# Reading a minibinder's interface with phosphoribosylglycinamide formyltransferase

The target is a bacterial phosphoribosylglycinamide formyltransferase, an enzyme of purine synthesis. The binding site spans strands and neighboring loops, mixing hydrophobic and charged side chains with exposed backbone.

Target sequence: MVRKIAVMGSGNGSNFEAIVKHFEGKDVDITCLSDNMNAYILERAEKLGVKYQYLPFEENAGYFGARNFDLIVLAGYMRILPDDVLELGRFINIHPSLLPAFKGKDAISRAFLAGVKVSGVTVHWVTDELDGGKIIAQYPVLIPNLMHFDEFEAEIHKVEHALYPKVIECILDDEVFDFSDLFSSGCNGGCGGCGGCH

Starting binder: GDDEEIELVLTYEVPEGQYARMLEILLRVLQPLQYFPDAVVRIEVEEDPERGIDRIIVTVDITPGDAREFLRRLRQ

The predicted pose of the binder on its target:
Amino acid sequence: MVRKIAVMGSGNGSNFEAIVKHFEGKDVDITCLSDNMNAYILERAEKLGVKYQYLPFEENAGYFGARNFDLIVLAGYMRILPDDVLELGRFINIHPSLLPAFKGKDAISRAFLAGVKVSGVTVHWVTDELDGGKIIAQYPVLIPNLMHFDEFEAEIHKVEHALYPKVIECILDDEVFDFSDLFSSGCNGGCGGCGGCH
Amino acid sequence: GDDEEIELVLTYEVPEGQYARMLEILLRVLQPLQYFPDAVVRIEVEEDPERGIDRIIVTVDITPGDAREFLRRLRQ
């Protein structure tokens, strides 16, 4: 059975690309959606041969109301979705901090400038409740004393690109993954088609 | 109790600058939390240069029943 996901983004789409590459050759049908017709994510979708569409923010309810996605994935989507849209599917988001720390915009820079030694990445459900959606997965990123901001930002994105596709796969398969092995090359834990070393 | 949350605090000490050990500890703590979607975690690191250590403080808001199961998984 082919599973259908939507990936929504407003910007560059680096997480979208990581998701597409992870699911290459798998029975997952991906549609890329952007509220910004000029967003690079749409160009990435075209280059990757993935279905894509400009979807104005105001048209979300009509669009999702007419369709059934197994999962709707926010990846750099900059708008706050209203309840009438959220009730039309299952929405997840990725945030570059260890929520509840550093909620909101610029979390990567705010964590770095705050001088904390540990930040990370959180994947969570999106709901209409202000207490926030339940956390699905979190992964830490260390900030050593001499780390340059660009190095920290790169580590955050590296974790996002590894974590988000795996969490999506686990949700679609109704499985739990031991993400403590996220960067191990081992295939333990039921990862079908784990590639080679390197 | 039933649905009343408590604040579970875990404290770890590692030698100063031992980032691989720090990461190992954090991954060990965070992995079992995926089984407790209502739990909320906060992580702080305090430098203690006089003792030559970094102190990792993990605070988890969690129900008592879930806390017992979380600690059981953490020890594995």
């Amino acid at each position: 059975m082919v599973r259908k996901i939507a990936v929504m983004g407003s910007g560059n789409g680096s997480n979208f690309e990581a998701i597409v590459k992870h699911f290459e050759g798998k029975d997952v049908d991906i549609t890329c959606l952007s509220d910004n017709m000029n967003a690079y994510i749409l160009e990435r979708a075209e280059k990757l041969g993935v279905k894509y569409q400009y979807l104005p923010f105001e048209e979300n309810a009509g669009y999702f109301g007419a369709r059934n996605f197994d999962l709707i994935v926010l990846a750099g989507y900059m708008r706050i979705l209203p309840d009438d849209v959220l009730e039309l599917g299952r929405f997840i988001n990725i945030h570059p901090s260890l929520l509840p720390a550093f909620k909101g915009k610029d979390a990567i820079s705010r964590a770095f400038l705050a001088g904390v030694k540990v930040s990370g990445v959180t994947v969570h459900w999106v709901t209409d409740e202000l207490d926030g959606g339940k956390i699905i997965a979190q992964y830490p990123v260390l900030i050593p004393n001499l780390m340059h901001f660009d190095e920290f930002e790169a580590e955050i994105h590296k974790v996002e690109h590894a974590l988000y596709p795996k969490v999506i796969e686990c949700i679609l398969d109704d499985e739990v993954f031991d993400f403590s092995d996220l960067f191990s090359s081992g295939c333990n834990g039921g990862c079908g088609g784990c590639g080679g070393c390197h | 109790g039933d649905d009343e949350e408590i604040e579970l605090v875990l404290t770890y000490e590692v030698p100063e600058g031992q980032y691989a050990r720090m990461l190992e500890i954090l991954l060990r703590v965070l992995q079992p939390l995926q089984y407790f979607p209502d739990a909320v975690v906060r992580i702080e690191v305090e430098e203690d240069p006089e003792r030559g250590i970094d102190r990792i403080i993990v605070t988890v808001d969690i129900t008592p029943g879930d806390a017992r199961e979380f600690l059981r998984r953490l020890r594995q």

Every structure and binding effect here is predicted by computer, not measured.

The binder has 76 residues, so any residue numbered higher belongs to the target. Its first helix lies across the target's Pro140 and Leu142 and reaches the Val176–Phe179 loop. The binder's next loop meets Lys134, and its second strand passes Pro100, Lys117 and Val118. Each mutant is made from, and compared with, the parent sequence, meaning the best binder so far.

## Gly17→Asp

Q: What is your best estimate: does Gly17→Asp strengthen, weaken or preserve binding?

A: It preserves it, by this estimate. Neither glycine nor aspartate makes lasting contact with the target from this binder loop, so the new charge has no evident partner. The parent sequence stays.

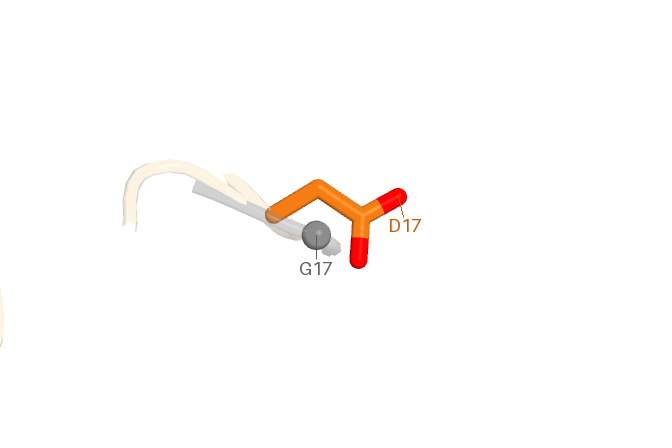
Gly17→Asp, with no target residue near enough to draw; close-ups show old side chains in gray, new ones in orange and target residues in blue. These views use one predicted model apiece and draw its polar contacts as dashes; the text follows the consensus of the predictions, so the two can differ.

## Gln31→Pro, Gln34→Phe and Asp38→Trp

Q: How does predicted affinity change with Gln31→Pro, Gln34→Phe and Asp38→Trp?

A: It falls sharply, and the mutant cannot be placed reliably on the target. In the parent sequence, helix residues Gln31 and Gln34 hydrogen-bond to the backbone of Phe179 and Phe177, respectively, while Asp38 forms a salt bridge with Lys134. The replacements cannot reproduce these bonds, and proline may distort the helix. Any of these changes could be responsible, and none is kept.

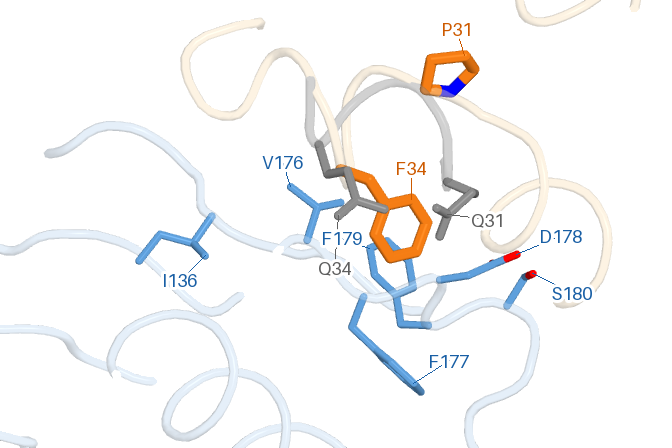
Gln31→Pro and Gln34→Phe, overlaid on the parent's pose near the target's Val176, Phe177, Asp178 and Phe179.

## Val45→Leu

Q: Would Val45→Leu hurt how this binder sticks to the target?

A: Yes, it is predicted to hurt badly, leaving no dependable binding arrangement. Val45, in the second strand, rests against Lys117 and Val118. Leucine is longer and lacks the branch next to the backbone that suits valine to strands, so shape may be the problem. Valine stays.

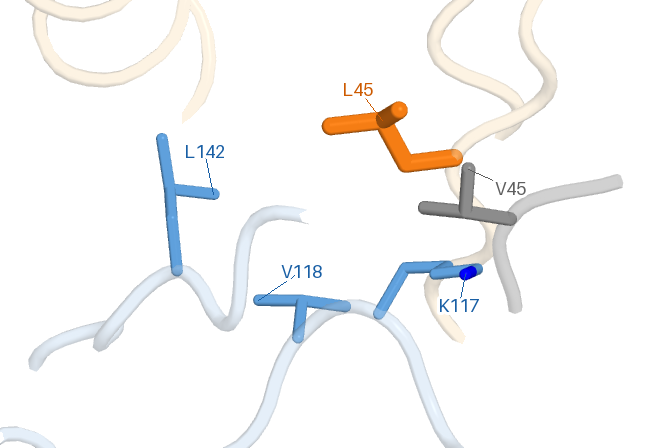
Val45→Leu beside the target's Lys117, Val118 and Leu142.

## Tyr19→Glu, Val45→Ile and Gly65→Glu

Q: How do Tyr19→Glu, Val45→Ile and Gly65→Glu alter the interaction?

A: They leave its predicted strength essentially unaltered. Glu19, in the first helix, keeps tyrosine's contacts with Leu142 and Pro144, and Ile45 keeps valine's with Lys117 and Val118. Position 65, in the second helix, engages nothing either way. Elsewhere, the Leu26–Val118 and Arg42–Pro100 contacts and the Glu47–Lys117 salt bridge disappear.

Isoleucine shares valine's branching, which may explain its tolerance, though the accompanying mutations could mask a cost. The parent sequence is retained.

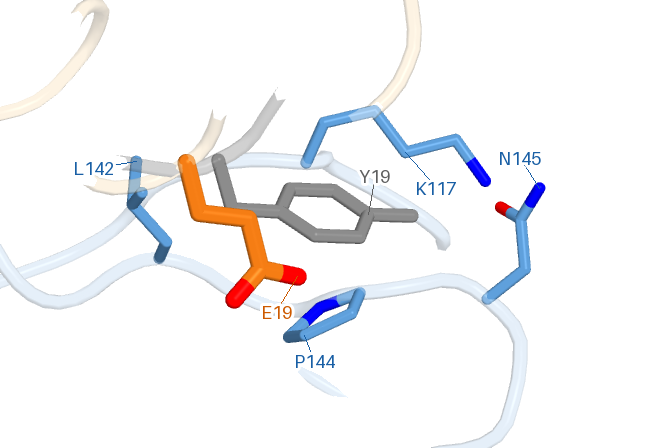
Tyr19→Glu near the target's Lys117, Leu142, Pro144 and Asn145.

## Leu23→Lys

Q: Is there any binding penalty from Leu23→Lys?

A: None; it is a predicted bonus. Leu23, in the first helix, only grazes Pro140 and Leu142, whereas lysine settles against Tyr139 and Leu142. Its long, flexible hydrocarbon stem probably reaches this surface better while leaving the charged tip access to water. This mutant becomes the parent sequence.

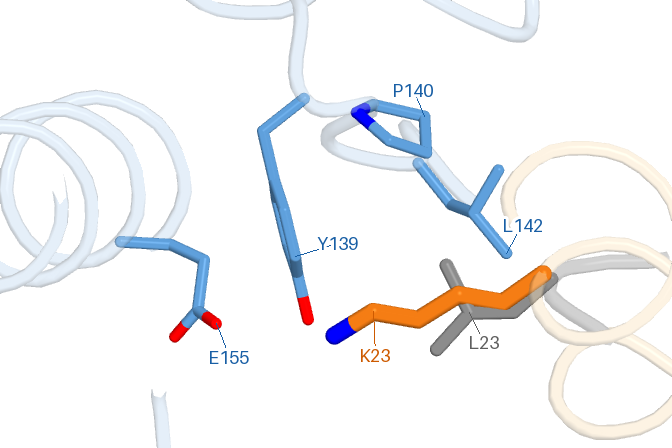
Leu23→Lys with the target's Tyr139, Pro140, Leu142 and Glu155.

## Thr11→Ile

Q: Is the Thr11→Ile mutant a stronger binder than the parent sequence?

A: No, it is predicted to be about equivalent. Neither residue engages the target from this spot in the first strand, so the added hydrophobicity seems to offer the interface nothing. Threonine stays.

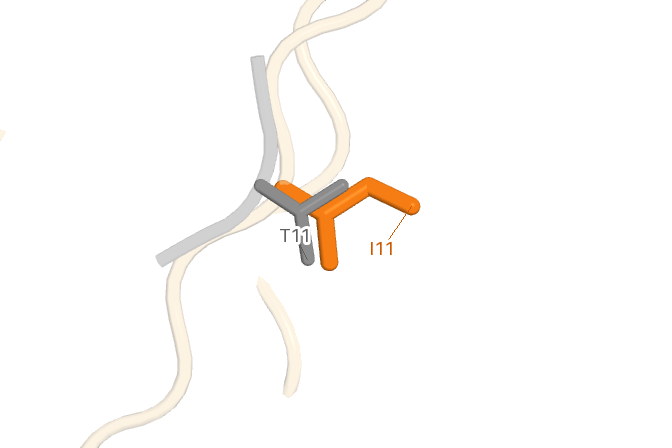
Thr11→Ile, with no target residue close enough to show.

## Tyr19→Phe, Leu27→Phe and Pro37→Phe

Q: Would you estimate that Tyr19→Phe, Leu27→Phe and Pro37→Phe strengthen, weaken or preserve binding?

A: They weaken it greatly, by this estimate, and the binder's placement becomes uncertain. In the current parent, Tyr19 lies against Leu142 and Pro144 and hydrogen-bonds to Lys117, a bond that phenylalanine's ring cannot make. Helix residue Leu27 nestles among Tyr139, Pro140 and Phe179, where a ring may be too bulky. Pro37 touches Lys134 and may stiffen the binder's loop. The effects cannot be separated, and all three mutations are dropped.

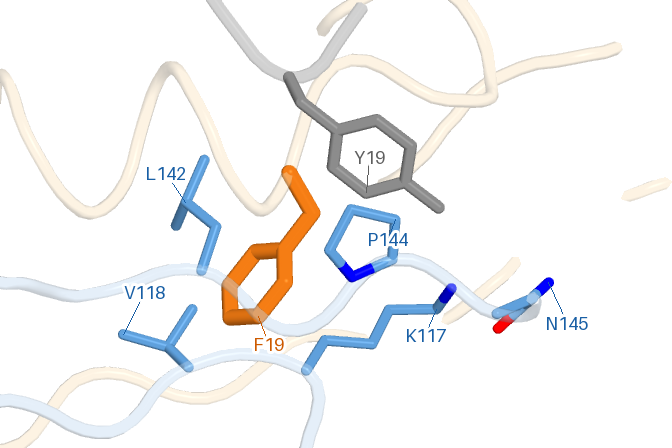
Tyr19→Phe, superimposed on the parent's pose near the target's Lys117, Leu142 and Pro144.

## Asp38→Glu

Q: What happens to predicted affinity with Asp38→Glu?

A: It holds steady. Glutamate preserves this binder loop's salt bridge with Lys134 and also leans against that lysine. Either acid appears able to reach its flexible partner, so the extra length brings no clear gain. Aspartate stays.

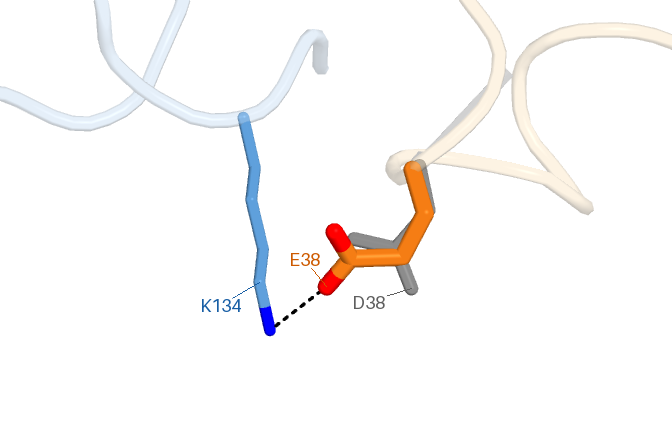
Asp38→Glu beside the target's Lys134.

## Glu5→Pro, Gly17→Asp and Gln18→Asp

Q: Would Glu5→Pro, Gly17→Asp and Gln18→Asp hurt the binder's hold on the target?

A: No, they should help, according to the prediction. All three sit in binder loops and previously had no lasting target contact. Pro5 and Asp18 still have none, but Asp17 now forms a salt bridge with Lys117, as does the unchanged Asp54 in the third strand.

Gathering acids around this lysine is a plausible source of the gain. Yet Gly17→Asp alone made no difference in the starting binder, so it cannot take sole credit: the other mutations, or Lys23, may help position it. All three enter the parent sequence.

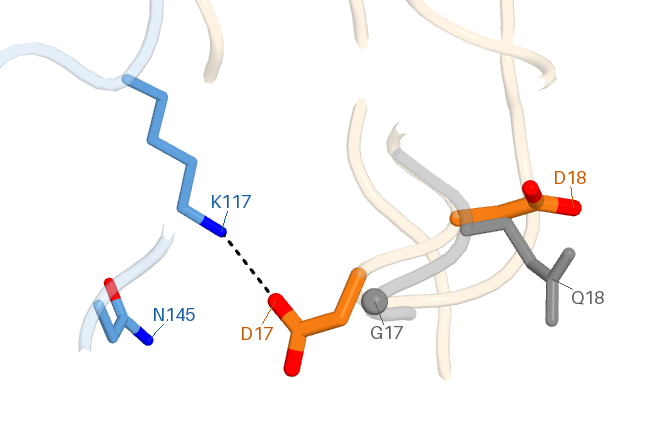
Gly17→Asp and Gln18→Asp near the target's Lys117 and Asn145.

## Pro64→Ala

Q: How does Pro64→Ala alter the interaction with the target?

A: It leaves the predicted strength about the same. Neither residue engages the target from the second helix. The binder's Gln34 loses its contact with Phe179, apparently at little cost. Proline stays.

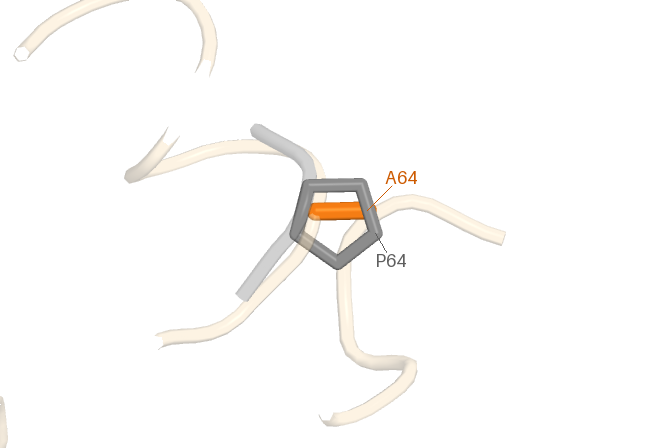
Pro64→Ala, with no target residue in drawing range.

## Gln34→Arg, Tyr35→Arg and Pro37→Phe

Q: Is there any binding penalty from Gln34→Arg, Tyr35→Arg and Pro37→Phe?

A: Yes, a large predicted penalty, with no trustworthy model of the complex. At the helix's end, Gln34 bonds to the backbone of Phe177 and touches Val176 and Phe179, while Tyr35 leans on Val176. Two arginines may suit this hydrophobic patch poorly. Replacing Pro37 beside Lys134 could also reshape the binder's loop. The parent sequence is unchanged.

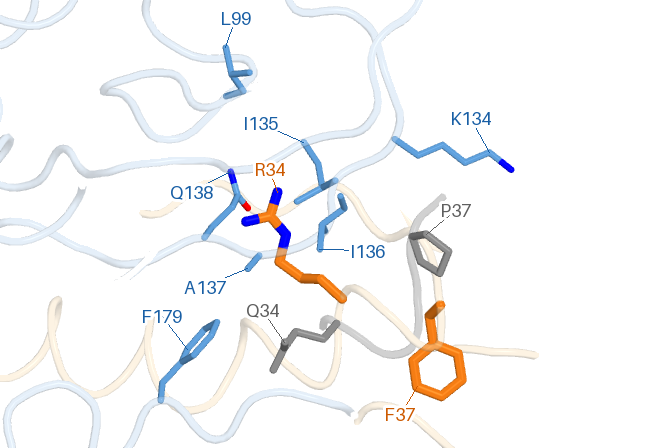
Gln34→Arg and Pro37→Phe, laid over the parent's pose near the target's Lys134, Ile136 and Phe179.

## Leu27→Met, Gln31→Thr and Pro37→Met

Q: Does the mutant with Leu27→Met, Gln31→Thr and Pro37→Met bind more strongly than the parent sequence?

A: No, it is predicted to be far weaker, and its position is unresolved. The parent's Gln31 bonds to the backbone of both Phe177 and Phe179, and threonine is probably too short to do so. The flexible methionines may also fit less well than Leu27 against Tyr139, Pro140 and Phe179, or Pro37 against Lys134. No single cause is isolated, and none of the mutations is kept.

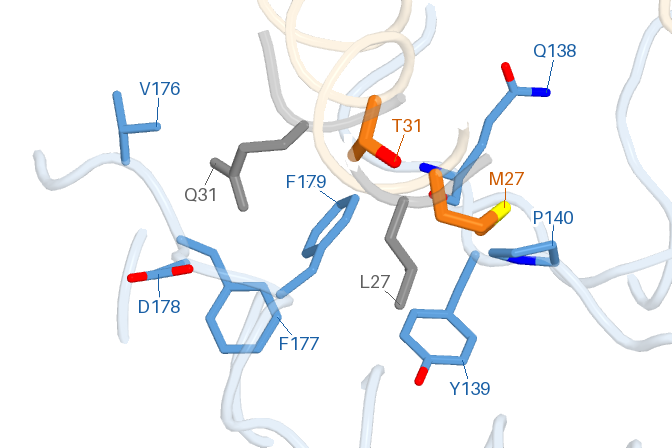
Leu27→Met and Gln31→Thr, overlaid on the parent's pose beside the target's Tyr139, Pro140, Phe177 and Phe179.

## Tyr19→Val, Lys23→Arg and Gln34→Glu

Q: By your estimate, do Tyr19→Val, Lys23→Arg and Gln34→Glu strengthen, weaken or preserve binding?

A: They weaken it severely, by this estimate, and no convincing complex emerges. Valine has less reach than Tyr19, which touches Lys117, Leu142 and Pro144. Arginine puts a broader tip where Lys23 meets Tyr139 and Leu142. Glutamate resembles Gln34 in shape but cannot donate a hydrogen bond, which may matter at the backbone of Phe177. These remain possible explanations only, and the parent sequence stands.

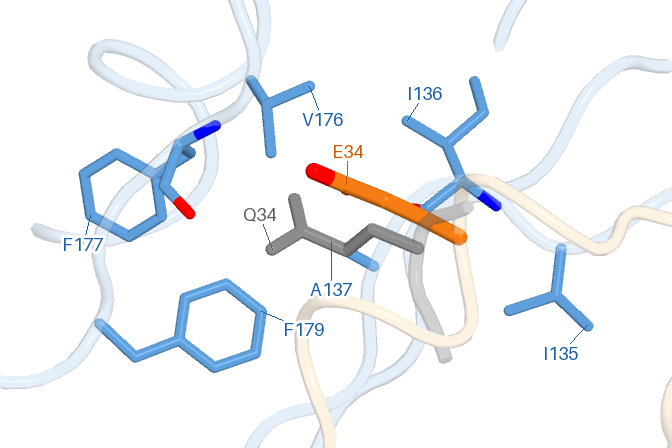
Gln34→Glu, superimposed on the parent's pose near the target's Val176, Phe177 and Phe179.

## Leu26→Ile

Q: What change in predicted affinity results from Leu26→Ile?

A: It holds steady. Isoleucine keeps this helix position's contacts with Val118 and Pro140, although the Leu30–Pro140 and Gln34–Phe179 contacts lapse. The patch seems to accept either of these equally sized hydrophobic residues. Leucine stays.

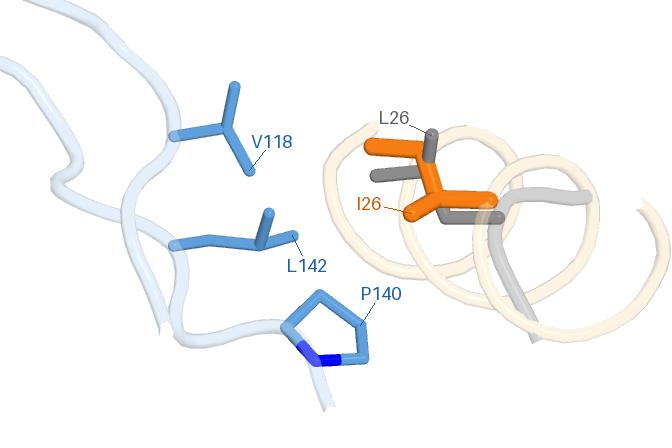
Leu26→Ile against the target's Val118, Pro140 and Leu142.

## Val45→Leu in the current parent

Q: Would Val45→Leu hurt how the current parent sequence sticks to the target?

A: Yes, it is predicted to hurt, though less than in the starting binder. Valine here touches only Lys117, while leucine touches both Lys117 and Val118. The added contact does not explain the decline; a poorer fit to the strand remains a reasonable guess. Valine is retained.

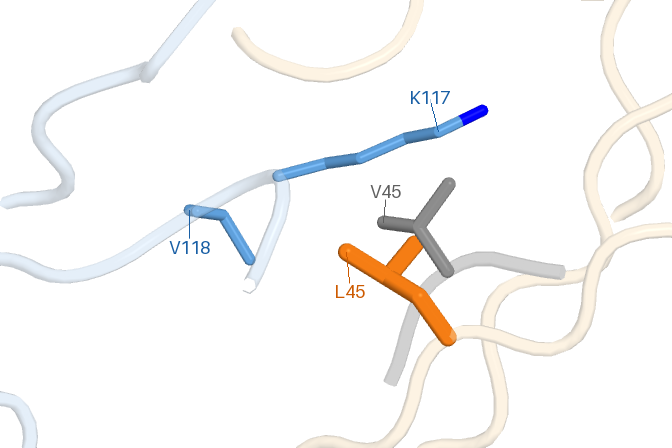
Val45→Leu next to the target's Lys117 and Val118.

## Leu26→Met, Gln31→Tyr and Pro37→Leu

Q: How do Leu26→Met, Gln31→Tyr and Pro37→Leu alter the interaction?

A: The predicted interaction is greatly diminished, and the binder has no well-defined placement. Tyrosine is unlikely to reproduce Gln31's bonds to the backbone of Phe177 and Phe179. Methionine changes the shape that Leu26 presents to Val118 and Pro140, and leucine removes Pro37's rigidity beside Lys134. Their separate effects are unknown, and all are discarded.

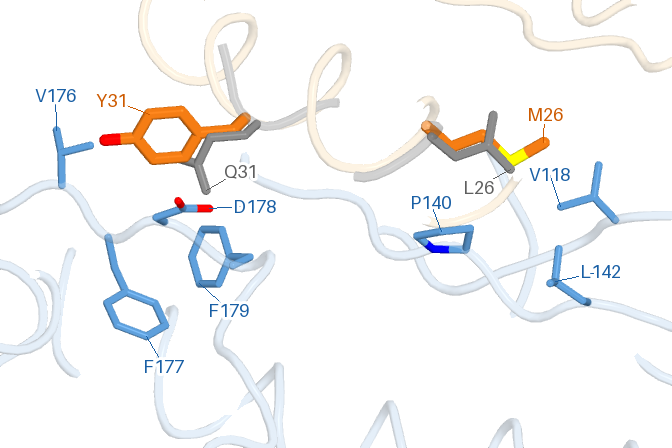
Leu26→Met and Gln31→Tyr near the target's Val118, Pro140, Phe177 and Phe179.

## Leu27→Tyr, Asp38→Met and Val45→Glu

Q: Is there any binding penalty from Leu27→Tyr, Asp38→Met and Val45→Glu?

A: Yes, a heavy predicted penalty, with no reliable binding arrangement. Tyrosine may crowd Leu27's place among Tyr139, Pro140 and Phe179, and methionine cannot form Asp38's salt bridge with Lys134. Glu45 might attract Lys117, but it gives up valine's compact, strand-friendly shape. The cause could be any of these, and the parent sequence stays.

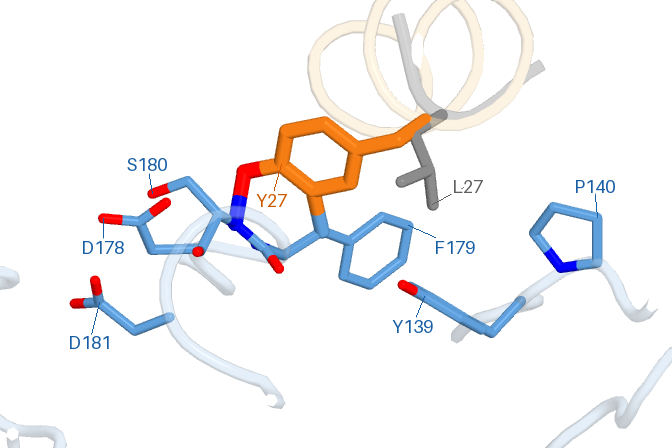
Leu27→Tyr, laid over the parent's pose beside the target's Tyr139, Pro140, Asp178 and Phe179.

## What this target wants from a binder

The best design overall carries Glu5→Pro, Gly17→Asp, Gln18→Asp and Leu23→Lys. It is predicted to bind better than the start, with a confidently modelled interface.

Final binder: GDDEPIELVLTYEVPEDDYARMKEILLRVLQPLQYFPDAVVRIEVEEDPERGIDRIIVTVDITPGDAREFLRRLRQ

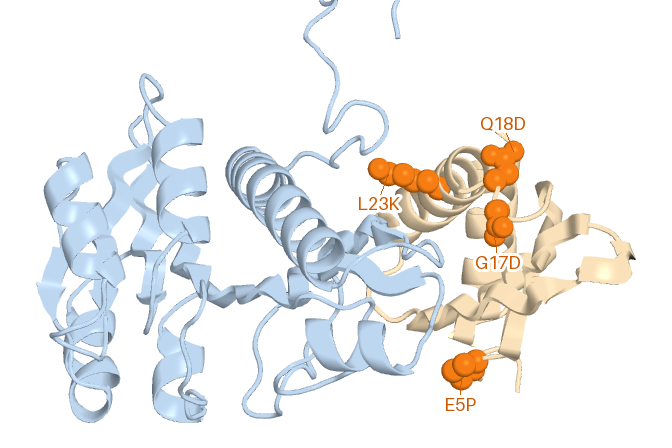
The final complex, with the target pale blue, the binder pale orange and side chains that differ from the start as orange spheres.

The predictions favor a first helix that covers the target's hydrophobic stretch around Val118, Pro140 and Leu142 with Tyr19, Met22, Leu26, Leu27 and Leu30. Isoleucine is tolerated at 26, as is glutamate at 19 in one combination. At 23, lysine is preferred to leucine, probably for its reach toward Tyr139.

At the target's Val176–Phe179 loop, the favored designs use Gln31 and Gln34 to bond with exposed backbone, while Tyr35 covers Val176. They also bring acids to the target's lysines: aspartate or glutamate at 38 for Lys134, and Asp17, Glu47 and Asp54 for Lys117. In the second strand, Val40 meets Pro100, and position 45 appears to suit valine or perhaps isoleucine.

The clearest single thing to avoid is leucine at 45. Replacing Leu27, Gln31, Gln34 or Pro37 also looks risky: every mutant that does so is predicted to be far worse, although each carries other mutations too. Single substitutions away from the interface, at 11 and 64, bring no predicted gain.